A helical minibinder against a PTS transporter subunit

A tyrosine, with a ring to pack against and a hydroxyl for hydrogen bonding, lay among the helices of the binding site on the PTS lactose/cellobiose transporter subunit IIA from Coriobacteriales. The site also held phenylalanines, aliphatic side chains, histidines and several charged residues.

Target sequence: MTQNEAQAISLEIIANAGDAFSNFYQAIHSAREGNFNEADRLVEEGKKALNEAHNAQTRMLTEEAQGKDVPVGIIVAHSQDHLMSAILFECVAKEFILLYREKFQTAENQVVSKEVTS

The starting design was a 67-residue minibinder that laid two helices and their connecting loop against this surface.

Starting sequence: SSEEEKEIIRALIETLEEEIEILKDLIKIVEEEFGDEDDPEMLELVKRIFKVLEEAKEPLEELLKEV

Structure prediction before any mutation:
């Protein structure tokens, strides 16, 4: 792998991991507003970005496993850490969406219960 | 080149900073909108990701000085 190829793949990983983070963050805020169809769509967009970042990582890991040089080892390592963090953030986003679904349902049930008992 | 390497390192740092700010916002949201009983494992996961990203930034900042 040439130095230019390693740099390009690292930037591809960073850009796609960032896109995934942004989509998951927007999904959380959509769920916070009660817009769960939009939240689900944004999670799917984030998952697509994660798939692109993973594909880029796989190309890089395959080249390194073949003994080819990578110009800056720490930049490669940090792009991989960044991808892993984005993958974990997907789990966070799904939990937020679940909590907001339950929170909206609980608030509806409490309003109905208070009206019945008062 | 050295300038291209610097620009890659700066891009990594900028992306980390944006994601760190996202995680700070989410921690605040959990503390303000969800009680301690709602999902302590989620808050812990958000804090772990935040710590990983913050710790990743310092070596990149040091590397930028040397490139």
């Amino acid at each position: 792998m040439t130095q230019n190829e390693a740099q390009a793949i690292s930037l591809e990983i960073i850009a796609n991991a960032g896109d995934a983070f942004s989509n998951f963050y927007q999904a959380i805020h959509s769920a916070r507003e009660g817009n769960f169809n939009e939240a689900d769509r944004l999670v799917e967009e984030g998952k697509k970005a994660l798939n692109e970042a993973h594909n880029a990582q796989t190309r890089m890991l395959t080249e390194e496993a073949q003994g080819k040089d990578v110009p800056v080892g720490i930049i490669v390592a940090h792009s991989q850490d960044h991808l892993m963090s984005a993958i974990l953030f997907e789990c966070v986003a799904k939990e937020f969406i679940l909590l907001y679904r339950e929170k909206f349902q609980t608030a509806e049930n409490q309003v109905v219960s208070k009206e019945v008992t008062s | 080149s050295s300038e291209e390497e610097k620009e890659i390192i700066r891009a990594l740092i900028e992306t980390l900073e944006e994601e760190i700010e996202i995680l700070k916002d989410l921690i605040k949201i959990v503390e303000e909108e969800f009680g301690d009983e709602d999902d302590p494992e989620m808050l812990e996961l958000v804090k772990r990701i935040f710590k990983v990203l913050e710790e990743a930034k310092e070596p990149l900042e040091e590397l930028l000085k040397e490139v």

All structures and effects on binding here were computed estimates, presumably reasonable but never measured. Each step mutated the running best, initially the starting design, and was judged against it.

Step 1. With the running best as the baseline, I29M sharply lowered predicted affinity. Ile29, in the binder's first helix, had packed against the target's Arg32, whereas the methionine variant could not be placed reliably on the target. That contact alone did not explain so large a loss from exchanging hydrophobic side chains. The mutation was dropped.

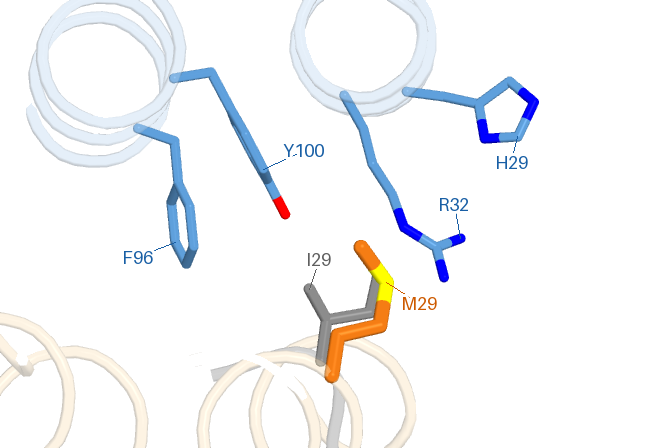
I29M near the target's His29, Arg32, Phe96 and Tyr100, with the old side chain gray, the new one orange and target residues blue. The close-ups each come from a single predicted structure, whose polar contacts are dashed; a bond that most other predictions lack is treated as absent in the text.

Step 2. The E33K variant was predicted to bind the target far worse. Glu33, in the binder's first helix, had formed a salt bridge with the target's Arg32 and a hydrogen bond to its Tyr100. Lysine left the binding mode uncertain, probably because it replaced attraction to the arginine with repulsion. Glutamate stayed.

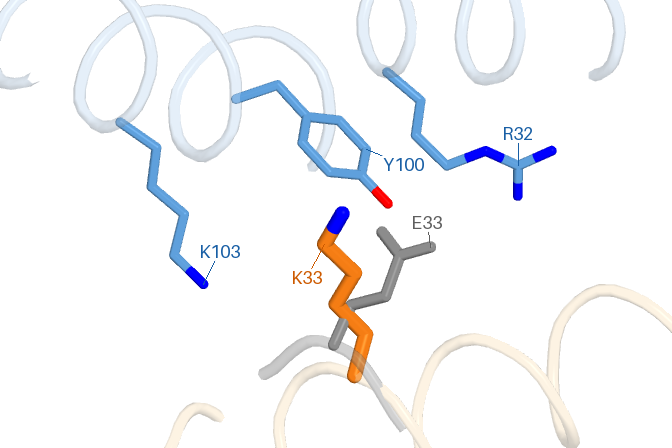
E33K beside the target's Arg32, Tyr100 and Lys103.

Step 3. Under I22F+V46N, the modelled interface became much weaker. The binder's Ile22, in the first helix, had rested on the target's Tyr25, and Val46, in the second, on its Val92. No dependable complex emerged. The phenyl ring may have crowded the tyrosine, or the polar amide may have suited a hydrophobic contact poorly; their effects could not be separated, and both were discarded.

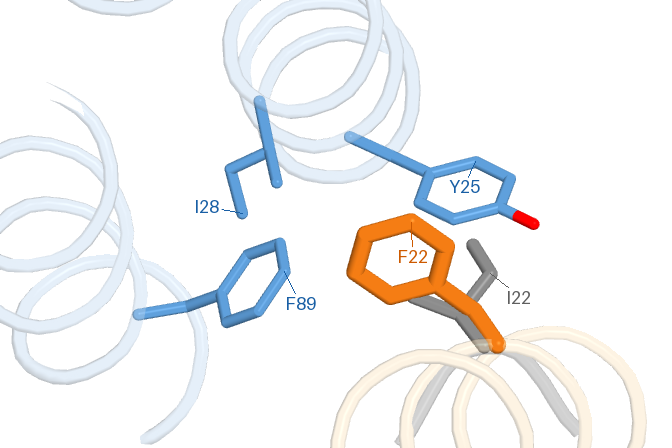
I22F, with the variant laid onto the earlier design's pose, near the target's Tyr25, Ile28 and Phe89.

Step 4. For L60S, the direction of computed binding was downward. Leu60, late in the binder's second helix, had lain against the target's His78, and with serine the binder's placement became doubtful. A small hydroxyl side chain presumably could not cover the ring as leucine had. Leucine was retained.

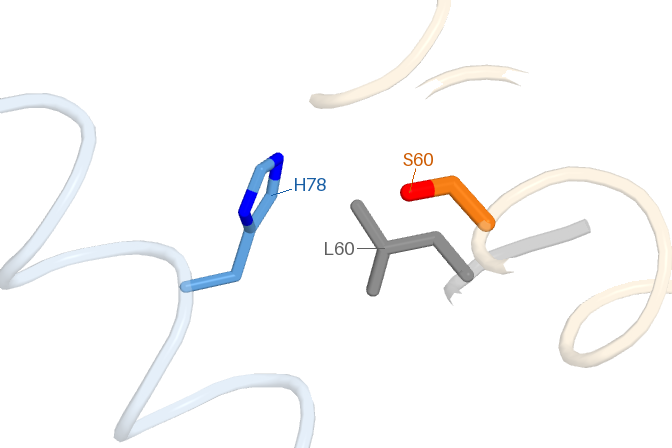
L60S beside the target's His78.

Step 5. The E5Y variant was expected to bind less tightly than the running best. Glu5, near the start of the binder's first helix, had only grazed the target's Gln7, while tyrosine packed against its Ile75. The contacts did not explain the decline, but showed that added packing need not improve a design. The variant was set aside.

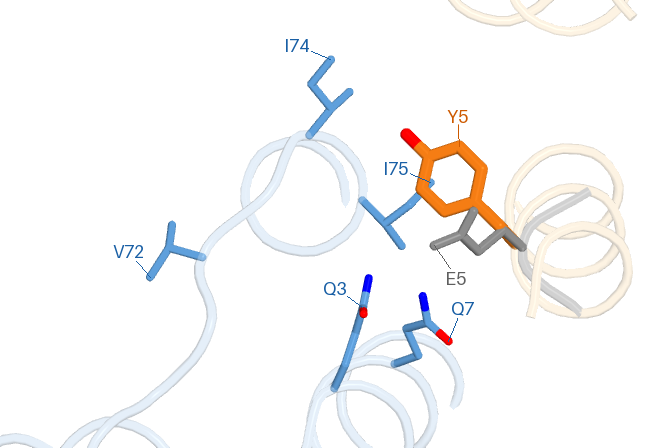
E5Y near the target's Gln3, Gln7, Ile74 and Ile75.

Step 6. With D25M introduced, the binder's predicted affinity fell steeply. Its Asp25, in the first helix, had hydrogen-bonded to the target's Tyr25, and the variant found no convincing position. A thioether is a much poorer acceptor than a carboxylate, so loss of that bond was a likely cause. Aspartate remained.

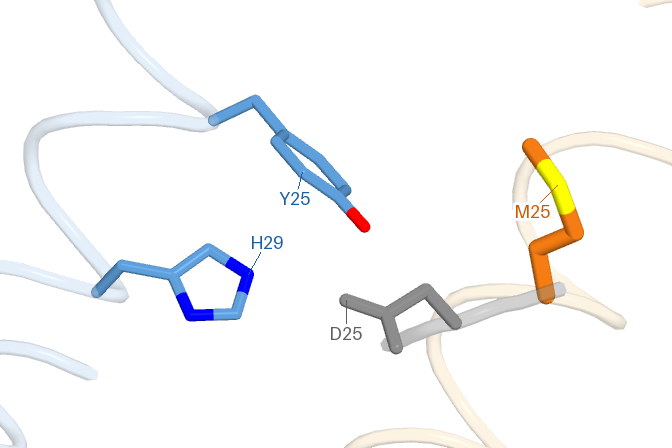
D25M beside the target's Tyr25 and His29.

Step 7. Relative to the running best, E19Q+L53A greatly lowered computed affinity. The binder's Glu19, in the first helix, had touched the target's Phe21 and His82 and hydrogen-bonded to the histidine; Leu53, in the second, had met the target's Ser85. The new complex was poorly defined. Removing the charge, shortening the leucine or both could have been responsible, and neither mutation was kept.

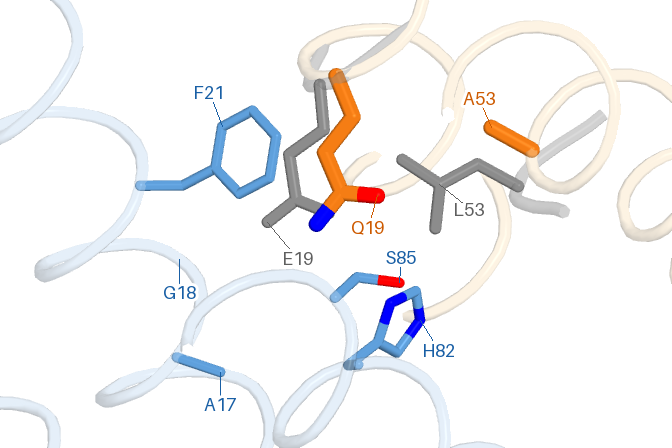
E19Q+L53A near the target's Phe21, His82 and Ser85.

Step 8. The L12I+D38E variant was predicted to bind about equally well. In the binder's first helix, Ile12 met the target's Ile14 and Ile75 just as leucine had. In the loop, Asp38 had skimmed the target's Leu99; the longer glutamate packed against it but approached the like charge of the target's Glu102. Gain and penalty may have cancelled, and the starting design remained the running best.

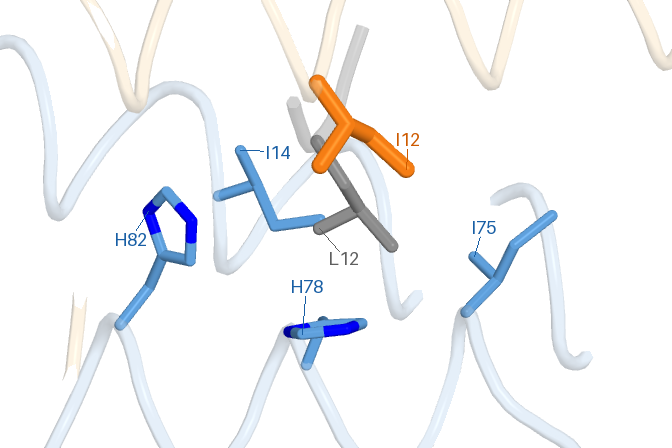
L12I among the target's Ile14, Ile75, His78 and His82.

Step 9. Under A56R, the modelled interface became weaker. Ala56, in the binder's second helix, had made only glancing contact with the target's His78, and the arginine variant had no trustworthy bound arrangement. A lightly touching alanine may still have had too little room around it for a long, charged replacement. The mutation was rejected.

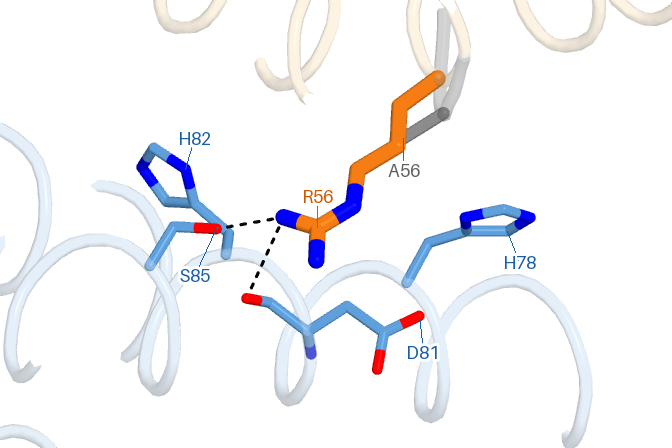
A56R near the target's His78, Asp81, His82 and Ser85.

Step 10. For M42L, predicted binding moved strongly upward. Met42, early in the binder's second helix, had lain against the target's Glu95, Phe96 and Leu99. Leucine kept Glu95 and Phe96 and exchanged Leu99 for Val92. Its branched, less flexible side chain plausibly fitted this largely hydrophobic patch more snugly and lost less freedom on binding. This variant became the running best.

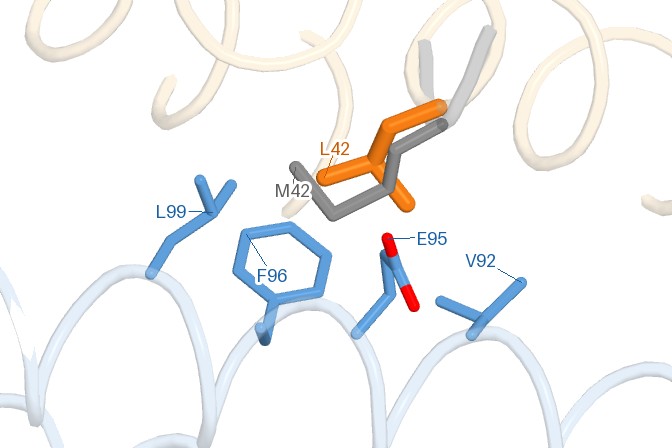
M42L against the target's Val92, Glu95, Phe96 and Leu99.

Step 11. The E19M+D39V variant was expected to bind less tightly than the running best. The binder's Met19 still met the target's Phe21 and His82, and added Ala17, but lacked glutamate's hydrogen bond to His82. In the loop, Val39 kept contact with the target's Leu99 while shedding aspartate's contact with the like-charged Glu95. Packing shifted elsewhere too, with gains along the first helix and losses against the target's Phe21, Phe89 and Phe96. The missing hydrogen bond may have outweighed any electrostatic relief, though neither mutation was isolated. Both were dropped.

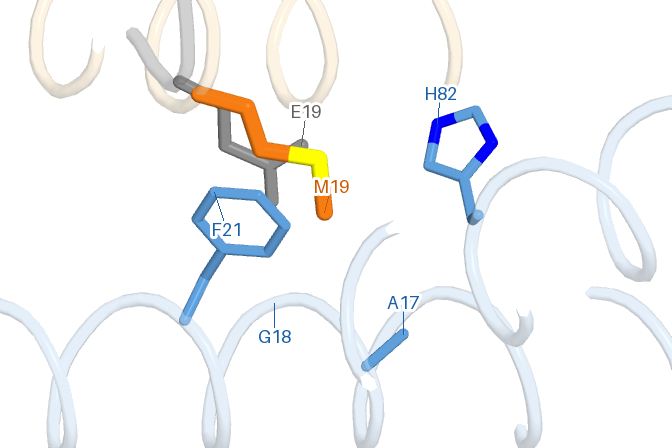
E19M near the target's Ala17, Gly18, Phe21 and His82.

Step 12. With E33D introduced, computed affinity held steady. The binder's Asp33 preserved the salt bridge to the target's Arg32 and the hydrogen bond to Tyr100, adding packing against Tyr100 and a backbone hydrogen bond with Lys103. The binder's Glu32 also paired with Arg32. Either acid apparently served, since the extra contacts brought no clear benefit, and the running best was unchanged.

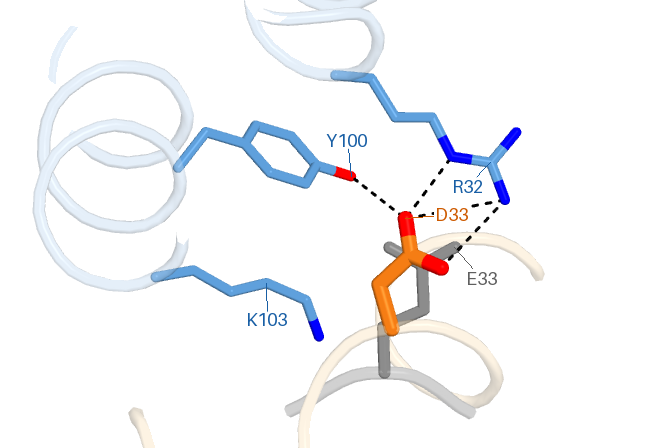
E33D beside the target's Arg32, Tyr100 and Lys103.

Step 13. Against the running best, V52S raised predicted affinity. Val52, in the binder's second helix, had brushed the target's Ser85; serine lightly touched both Ser85 and Asp81. Elsewhere, the binder's Asp39 and Leu42 ceased packing against the target's Glu95. A small hydroxyl group may have suited the polar neighbours better than valine did, although such faint contacts left the cause open. V52S was carried forward.

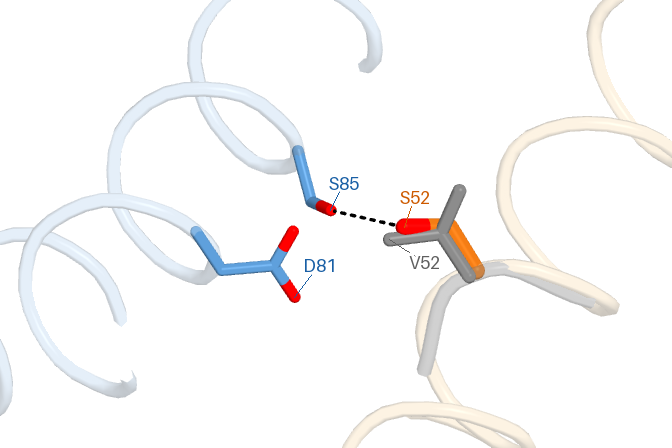
V52S beside the target's Asp81 and Ser85.

Step 14. The F34Y variant was predicted to bind far worse. Phe34, in the binder's loop, had nestled among the target's Phe96, Leu99 and Tyr100, and with tyrosine no reliable binding mode remained. The added hydroxyl probably lacked either room or a hydrogen-bonding partner in this hydrophobic cluster. Phenylalanine was kept.

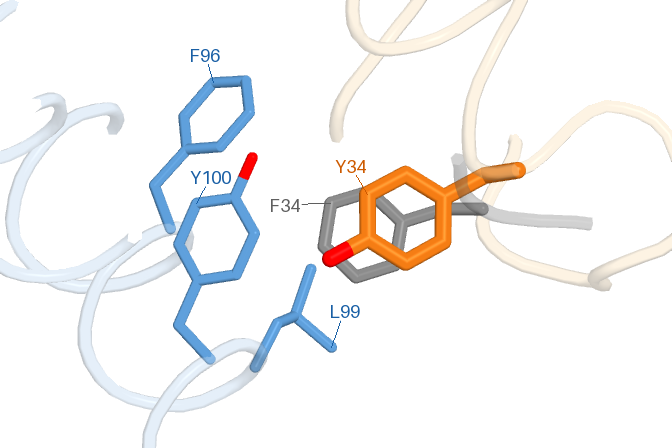
F34Y among the target's Phe96, Leu99 and Tyr100.

Step 15. Under I22M+I29M+E33D, all in the first helix, the modelled interface became stronger. The binder's Met22 lay on the target's Tyr25 as isoleucine had, while Met29 reached beyond the target's Arg32 to His29 and Tyr100. Asp33 repeated its contacts of step 12, and the binder's Glu32 again paired with Arg32. In earlier backgrounds I29M alone had been very unfavorable and E33D neutral, so the effect of Met29 seemed to depend on the surrounding sequence. No single mutation could claim the gain, and all three entered the running best.

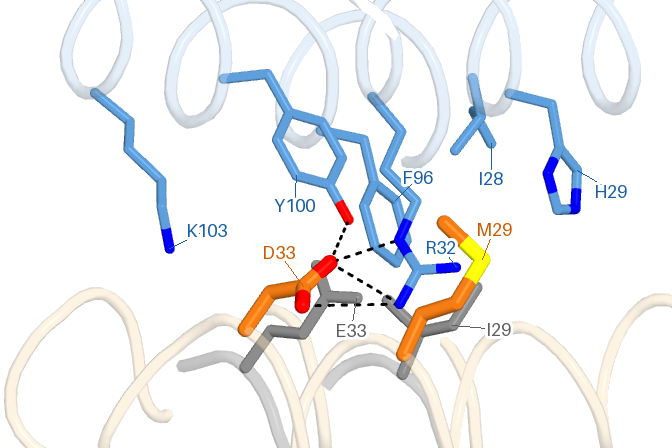
I29M+E33D near the target's His29, Arg32, Tyr100 and Lys103.

Step 16. For M22L, the computed trend in binding was downward. Both side chains packed against the target's Tyr25, so the contacts did not distinguish them. Unbranched methionine perhaps adapted better to the ring. The same exchange had been favorable at binder position 42, a reminder that its value depended on the site. Met22 stayed.

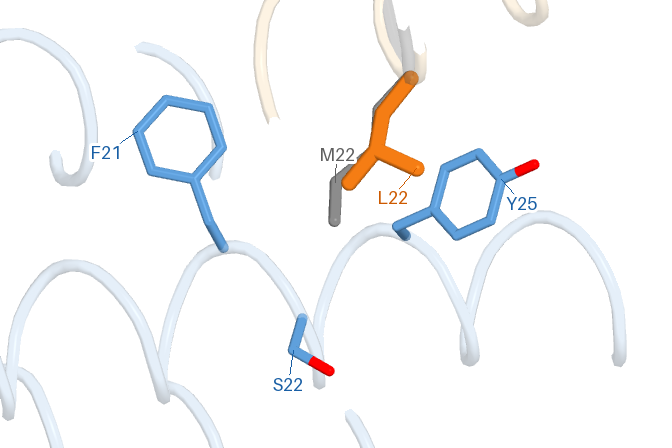
M22L near the target's Phe21, Ser22 and Tyr25.

Step 17. The K28R variant was expected to bind about as well as the running best. Neither lysine nor arginine at this position in the first helix made lasting contact with the target, and the charge was conserved, which presumably left the interface undisturbed. The mutation was not adopted.

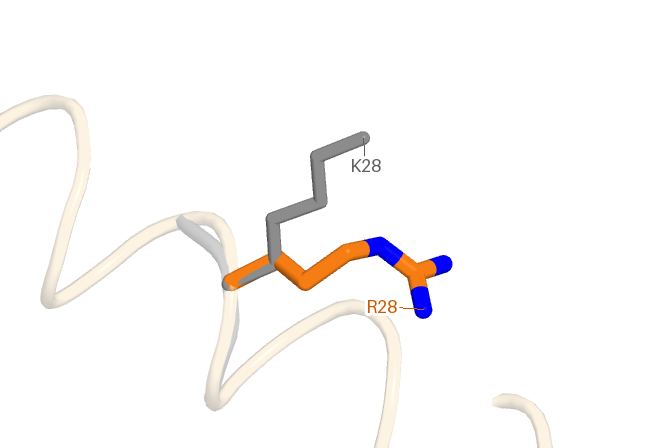
K28R, with no target residue close enough to be drawn.

Step 18. With T15Q+L23M introduced into the first helix, predicted affinity rose. The binder's Thr15 had scarcely reached the target's His82, whereas the longer glutamine hydrogen-bonded to the backbone of its Ile14. Met23 kept leucine's contact with the target's Phe89 and added Phe21. The binder's Ile49 gained the target's Val92, while Glu19 stopped packing against His82 but kept its hydrogen bond. The new polar bond, the wider aromatic contact or both may have helped, and the pair was kept.

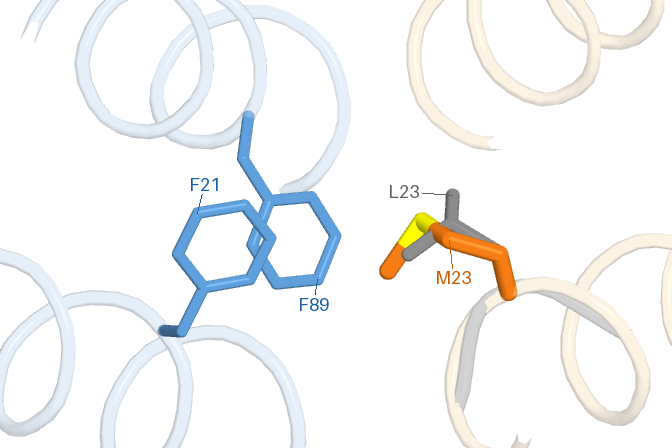
L23M beside the target's Phe21 and Phe89.

The best design overall came from step 18 and carried T15Q+I22M+L23M+I29M+E33D+M42L+V52S. It was predicted to bind far better than the starting design, through a confidently modelled interface.

Final sequence: SSEEEKEIIRALIEQLEEEIEMMKDLIKMVEEDFGDEDDPELLELVKRIFKSLEEAKEPLEELLKEV

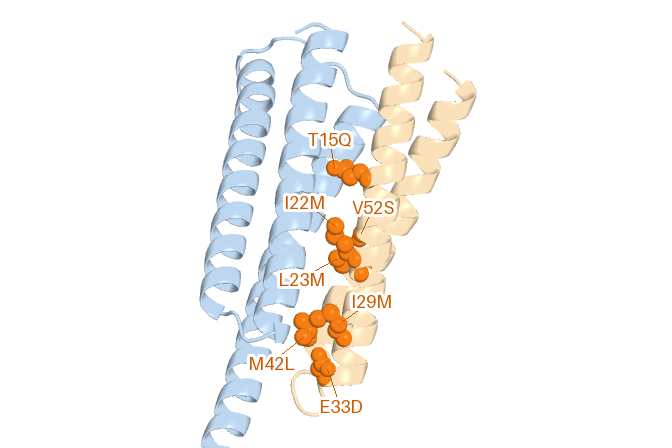
The whole final complex, with the target pale blue, the binder pale orange and side chains that differ from the start as orange spheres.

The predictions favored hydrophobic side chains over the target's aromatic residues. Binder Met22, Met23, Leu26 and Ile49 together covered the target's Phe21, Tyr25 and Phe89, while Phe34 and Leu42 met the patch around its Phe96. Leucine at 42 gave the clearest single gain, and methionine was preferred to leucine at 22. Methionines at 23 and 29 were accepted only in combinations, and Leu26 and Ile49 were never varied. Further along the site, leucine at 60 suited the target's His78.

Around that core, the predictions favored matched polar groups on the binder: either acid at 33 for the target's Arg32 and Tyr100, aspartate at 25 for its Tyr25, and serine at 52 near its Asp81 and Ser85. Glutamate at 19, facing His82, and glutamine at 15, facing the Ile14 backbone, had support only from combined mutations. The changes to avoid, by the same predictions, were a positive charge at 33, a hydroxyl on the ring at 34, loss of the acid at 25, a small polar residue at 60, arginine at 56 and tyrosine at 5.